# Designing a minibinder against a Flavobacteriaceae TetR regulator

How do you cover a surface that mixes oily patches with both kinds of charge? This site on a TetR family transcriptional regulator from Flavobacteriaceae sets aromatic and aliphatic groups among lysines, arginine and carboxylates. A binder has to bury the former without stranding the latter.

Target sequence: MITQSKFEKRLLILETATKLFVERGFHATPTSAITKEAGMSAGILFHYFKTKDDLIVQLYVDLKMEFTGSVLKDVDTLKAGISKLRLIWLNSWKWGLENPLKFDFLRQADNSIYSEKIKSHPDIVEKYAWFCNYIETYKQERFVKNTDTIFIMNMMFGMIVAMVNQLRCKPELKTDTLFLEQAWEMFYNSLKP

Starting minibinder, 63 residues: SLKEIVDEFYELIKEYEENDDEDNEEIDEAIISLMRKMRFFSLANKAAGAEAVLEKLKEVLAS

The two are predicted to dock like this:
Amino acid sequence: MITQSKFEKRLLILETATKLFVERGFHATPTSAITKEAGMSAGILFHYFKTKDDLIVQLYVDLKMEFTGSVLKDVDTLKAGISKLRLIWLNSWKWGLENPLKFDFLRQADNSIYSEKIKSHPDIVEKYAWFCNYIETYKQERFVKNTDTIFIMNMMFGMIVAMVNQLRCKPELKTDTLFLEQAWEMFYNSLKP
Amino acid sequence: SLKEIVDEFYELIKEYEENDDEDNEEIDEAIISLMRKMRFFSLANKAAGAEAVLEKLKEVLAS
């Protein structure tokens, strides 16, 4: 017999919701469709998520933490400087390619009416502040432009989205070393002083 | 730090075990926040300690 934990049921709801929100959009996806697809009652979903908005925000926070953790994989084993930024770039678009539904969800939520509620979530605020301090160190060390840090982060993510979209359209580019080097150079040239 | 997260984990497990209300929303939210932090550390630097603590937490919540 399979015993589902409180944690496992929450994850199943979130996985189901990711798929349906990406396929149908937020407006066209009632929580009842999510519970039906997950094989769960509305009461079980309500135990974890008081509203559809809460579900969307909590899902975003979970996926954003996963993204930022994956982006920073092994970065701290490197010396400061452009090598860390190169690894962040590599990890970011690789994660987006390997996790298309999760990446698409994050992008859709960032461009939605939920954007402001997401930005105010304590875990998002905390991680954002941490990463801002990381970028500030690089500005002080003159590896990155001395301009608004939030704008830098927005530009970085925009270029990651563009890279993921390009590699989805032309998968052969994933092993094209000339293209990969040119893409990195365009990314860093946008950030360097 | 990982040490701070591990300390928070053991304090939370003690509180969870002392609380008979399985639907305590505040404790559940603290567990979820802790799991996010532990997963972040596991993904970011492959710390074996962080993965072991995350797996232990999943076992406790599965019971």

All structures and outcomes here are computed, not measured, with each effect reflecting how a model rates the predicted interface. Each variant is compared with the baseline, the best design so far.

## 1. Aspartate 28 to histidine

This swap comes out behind in the prediction. Asp28, in the binder's second helix, forms a salt bridge with target Lys6, while the histidine version cannot be placed reliably. Losing the charge pair may contribute.

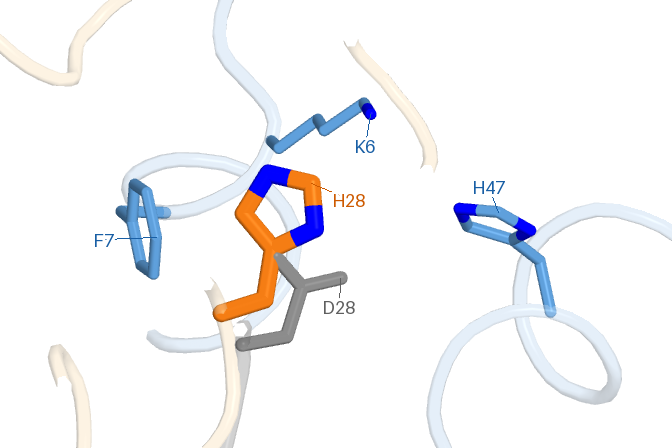
Aspartate 28 (gray) to histidine (orange), with target Lys6, Phe7 and His47 in blue. In every panel, a dashed line is a polar contact in that particular model; some don't hold up in repeat predictions, and the text doesn't count them.

## 2. Phenylalanine 40 to arginine, alanine 44 to leucine

The prediction puts this pair behind. Binder Phe40 rests against target Thr68, Gly69, Leu72 and Lys127, and Ala44 sits close enough for backbone hydrogen bonds with target Gly69 and Asp74. The variant has no dependable binding mode. Either added charge or added bulk could be responsible.

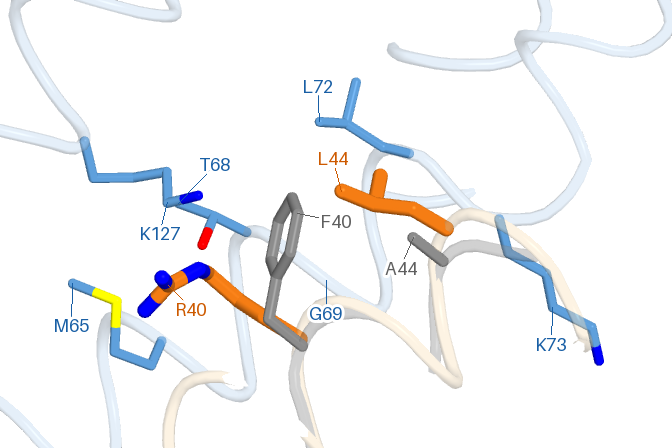
Phenylalanine 40 to arginine and alanine 44 to leucine, overlaid on the earlier pose near target Gly69, Leu72 and Lys127.

## 3. Methionine 35 to tyrosine, lysine 56 to alanine

Together these come out far ahead in the prediction and become the baseline. Binder Met35 touches target Phe7, whereas tyrosine also reaches Leu11. Position 56, in the third helix, makes no lasting contact either way.

Elsewhere, binder Glu17 gains hydrogen bonds to target Ser5 and the Phe7 backbone, while binder Glu25 and Leu61 let go of target Lys50 and Phe7, respectively. Wider hydrophobic coverage is a plausible explanation, but neither swap is tested alone.

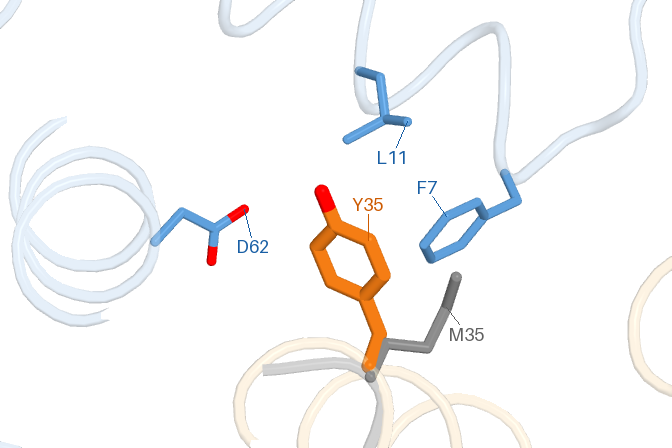
Methionine 35 to tyrosine, beside target Phe7, Leu11 and Asp62.

## 4. Asparagine 45 to glycine

Glycine comes out ahead in the prediction and is carried forward. The binder's loop gives up hydrogen bonds to target Asp74 from both Asn45 and the Ala44 backbone, while binder Tyr10 and Ile31 gain contact with target Phe7. Perhaps a more flexible loop lets the helices settle better.

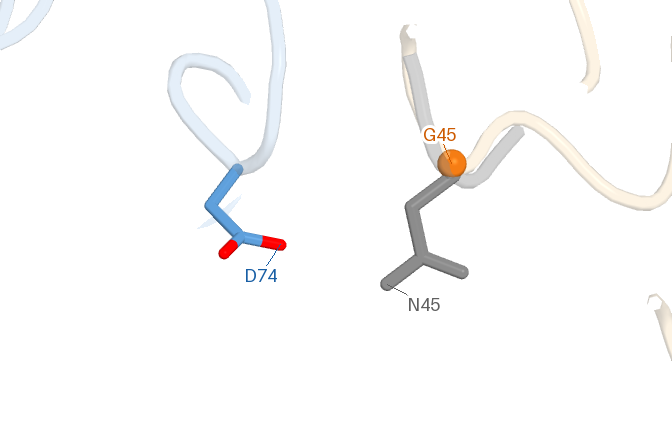
Asparagine 45 to glycine, near target Asp74.

## 5. Tyrosine 35 to phenylalanine, arginine 36 to glutamine

This variant falls far behind in the prediction. Binder Phe35 keeps target Leu11 but loses Phe7. Binder Arg36 lies along target Val61 and Met65 and forms salt bridges with Asp62 and Asp123. Glutamine still touches Val61 and hydrogen bonds to Asp62, but cannot replace the charge pairing. Both swaps may contribute.

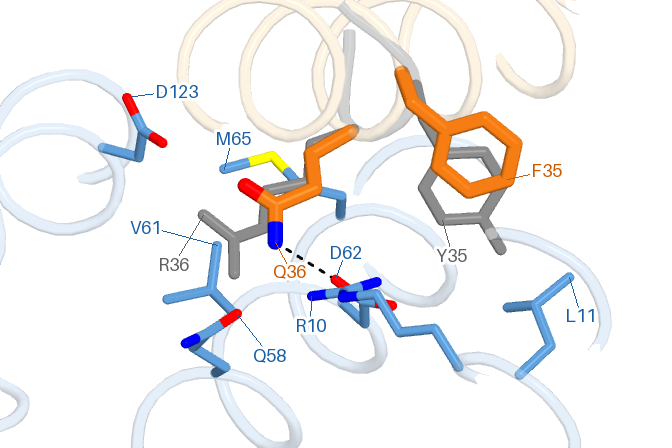
Tyrosine 35 to phenylalanine and arginine 36 to glutamine, with target Leu11, Asp62 and Asp123.

## 6. Aspartate 28 to phenylalanine

The prediction places this swap far behind. The binder trades its salt bridge to target Lys6 and hydrogen bond to His47 for ring contacts with Lys6 and Arg10. It also shifts, pulling its Tyr10 and Ile13 off target Phe7. In this background, the ring seems to disturb more than it adds.

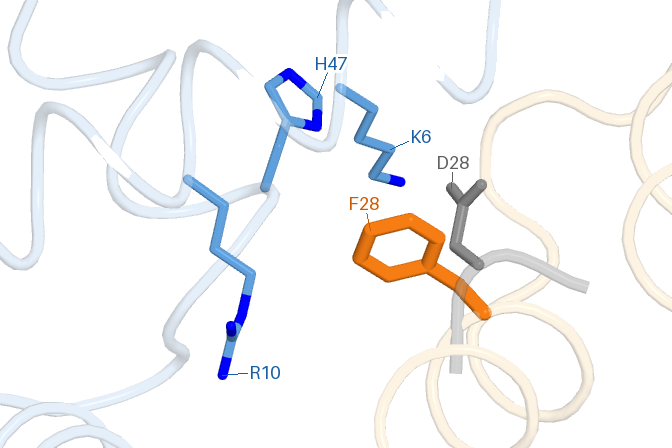
Aspartate 28 to phenylalanine, near target Lys6, Arg10 and His47.

## 7. Arginine 36 to lysine

Lysine lands far behind in the prediction, and the complex becomes uncertain. Positive charge alone appears insufficient: arginine's longer reach and broad guanidinium group probably help it engage both target Asp62 and Asp123.

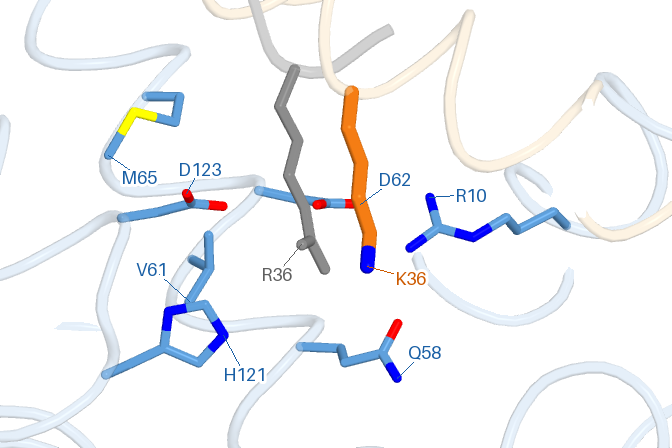
Arginine 36 to lysine, with target Val61, Asp62, Met65 and Asp123.

## 8. Isoleucine 13 to leucine, arginine 36 to asparagine

These swaps come out far behind in the prediction, with no trustworthy placement. Ile13, in the binder's first helix, leans on target Phe7, and short, neutral asparagine cannot reproduce Arg36's salt bridges. The lysine result makes position 36 the likelier culprit, though leucine's effect is unknown.

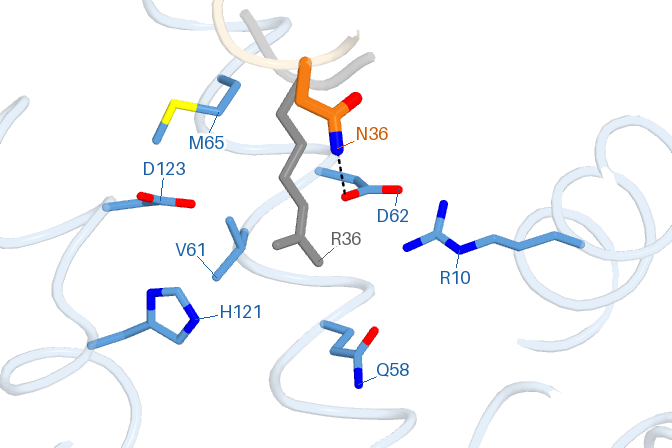
Arginine 36 to asparagine, with target Val61, Asp62, Met65 and Asp123.

## 9. Isoleucine 32 to glutamine, leucine 43 to lysine

This combination trails far behind in the prediction. Binder Ile32 contacts target Arg10 and Tyr48, but glutamine keeps only Arg10, and binder Ile31 leaves target Phe7. Lys43 touches target Glu66 and Gly69, just as leucine does. That points toward lost nonpolar packing around position 32, without isolating it.

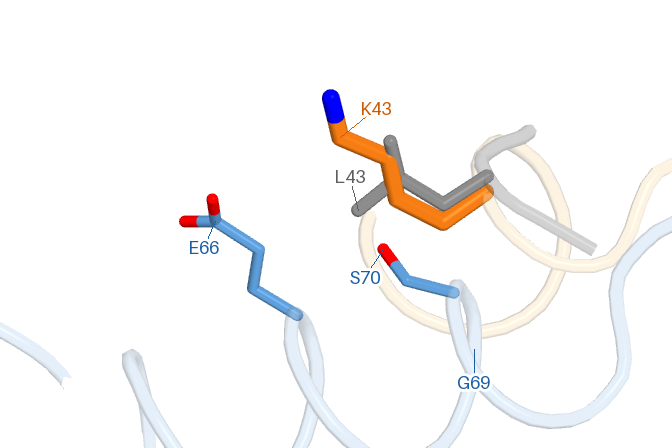
Leucine 43 to lysine, beside target Glu66, Gly69 and Ser70.

## 10. Phenylalanine 40 to valine

Valine comes out far behind in the prediction, leaving the binder's position unresolved. It is hydrophobic, but probably too small to cover the surface between target Thr68, Gly69, Leu72 and Lys127 as the ring does.

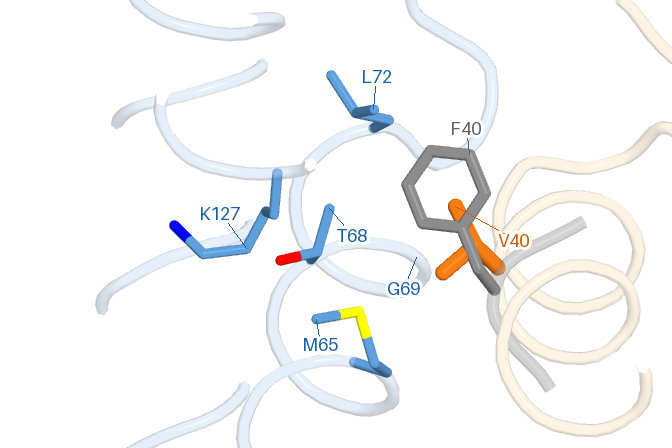
Phenylalanine 40 to valine, with target Thr68, Gly69, Leu72 and Lys127.

## 11. Isoleucine 32 to methionine

The prediction leaves methionine far behind, without a convincing binding mode. Like glutamine, it is longer and more flexible than isoleucine. A compact, branched shape may therefore matter against target Arg10 and Tyr48, beyond simple oiliness.

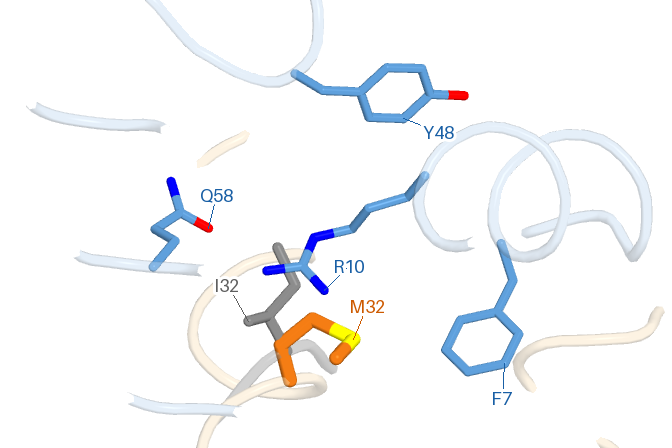
Isoleucine 32 to methionine, near target Phe7, Arg10 and Tyr48.

## 12. Aspartate 28 to phenylalanine, arginine 39 to valine

This pair comes out ahead in the prediction and becomes the baseline. Binder Phe28 gives up aspartate's polar contacts but now nestles against target Lys6, Phe7, Arg10 and Tyr48, and binder Ile32 gains Phe7. Binder Arg39 pairs with target Glu66 but sits near positively charged Lys102. Valine removes both interactions and rests on target Met65 and Glu66.

Only Val39 separates this from variant 6, so it changes the outcome when Phe28 is present, perhaps by letting the helix seat differently. Valine alone is untested.

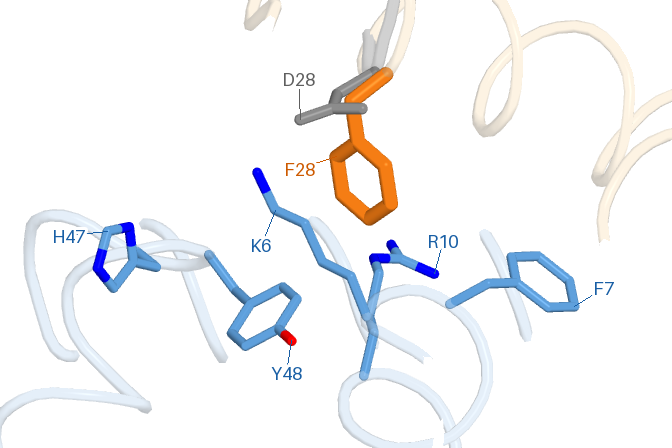
Aspartate 28 to phenylalanine, with target Lys6, Phe7, Arg10 and Tyr48.

## 13. Aspartate 23 to glutamate, leucine 43 to arginine

The prediction is about level, so the baseline stays. In a binder loop, Glu23 touches target Lys6 but loses aspartate's salt bridge. Binder Arg43 keeps leucine's contacts and adds a salt bridge to target Glu66, while approaching the like charge of Lys102. Gains and losses may cancel.

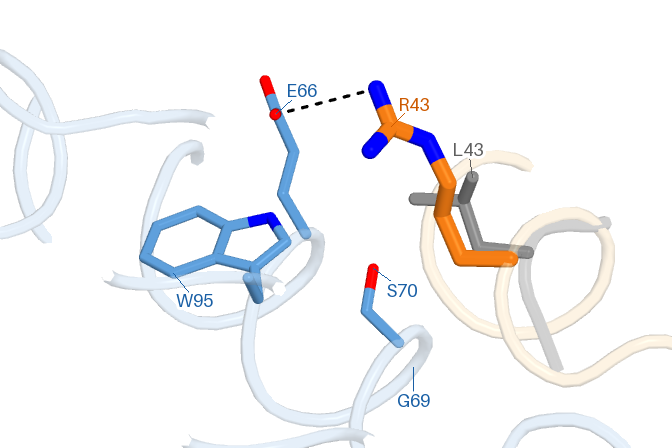
Leucine 43 to arginine, beside target Glu66, Gly69 and Ser70.

## 14. Glutamate 17 to tyrosine

Tyrosine roughly ties in the prediction and is not kept. It preserves Glu17's packing against target Ser5, Lys6 and Phe7 but loses the hydrogen bonds, and binder Phe28 slips off Phe7. Those bonds appear dispensable when a ring covers the same spot.

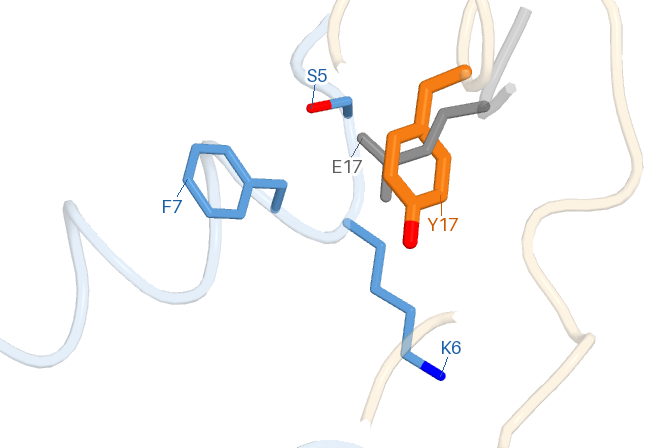
Glutamate 17 to tyrosine, against target Ser5, Lys6 and Phe7.

## 15. Leucine 43 to alanine, lysine 46 to serine

Here the prediction is essentially unchanged, and the baseline stands. Binder Ala43 still meets target Glu66 and Gly69 and adds Ser70, while Ser46 loses the loop's salt bridge to target Asp76. Neither original side chain looks essential.

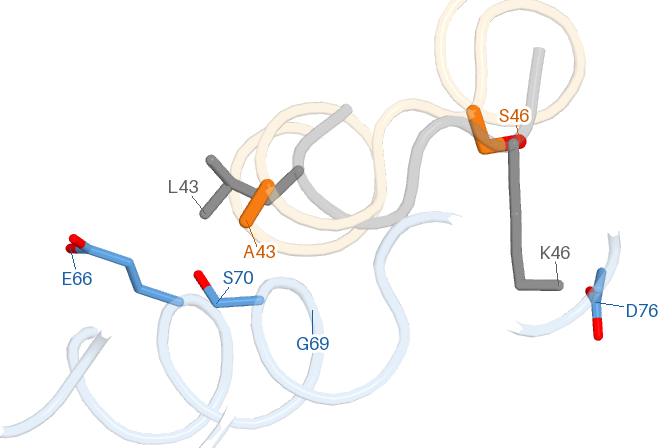
Leucine 43 to alanine and lysine 46 to serine, with target Glu66, Gly69, Ser70 and Asp76.

## What this target wants from a binder

The best design is variant 12, which carries Phe28, Tyr35, Val39, Gly45 and Ala56. It comes out far ahead of the start in the prediction, with a confidently modelled interface.

Final sequence: SLKEIVDEFYELIKEYEENDDEDNEEIFEAIISLYRKMVFFSLAGKAAGAEAVLEALKEVLAS

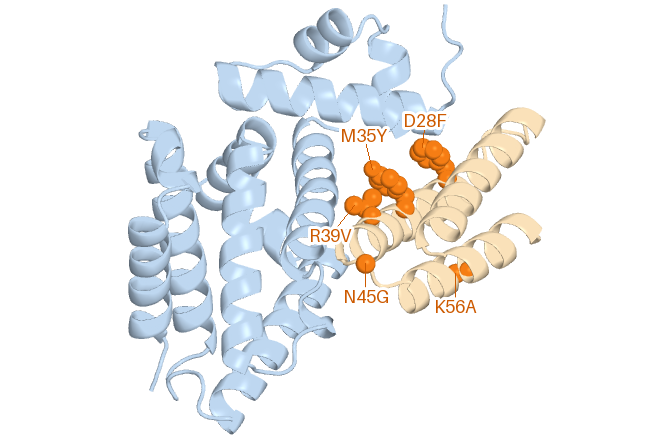
The final complex, with the target pale blue, the binder pale orange and side chains that differ from the start as orange spheres.

The predictions favor an interface built on the binder's second helix, with branched Ile32 against target Arg10, Arg36 pairing with target Asp62 and Asp123, and a large Phe40 ring over target Gly69 and Leu72. Even conservative replacements at these positions fare poorly.

They also favor surrounding target Phe7 with aromatic and aliphatic groups: binder Tyr10, Ile13, Phe28, Ile32 and Tyr35. Glycine suits binder position 45, while positions 17, 23, 43 and 46 appear more forgiving, and their polar contacts seem to add little.

On this evidence, avoid long, flexible side chains at binder position 32, replacing Arg36, shrinking Phe40, or introducing Phe28 while Arg39 remains.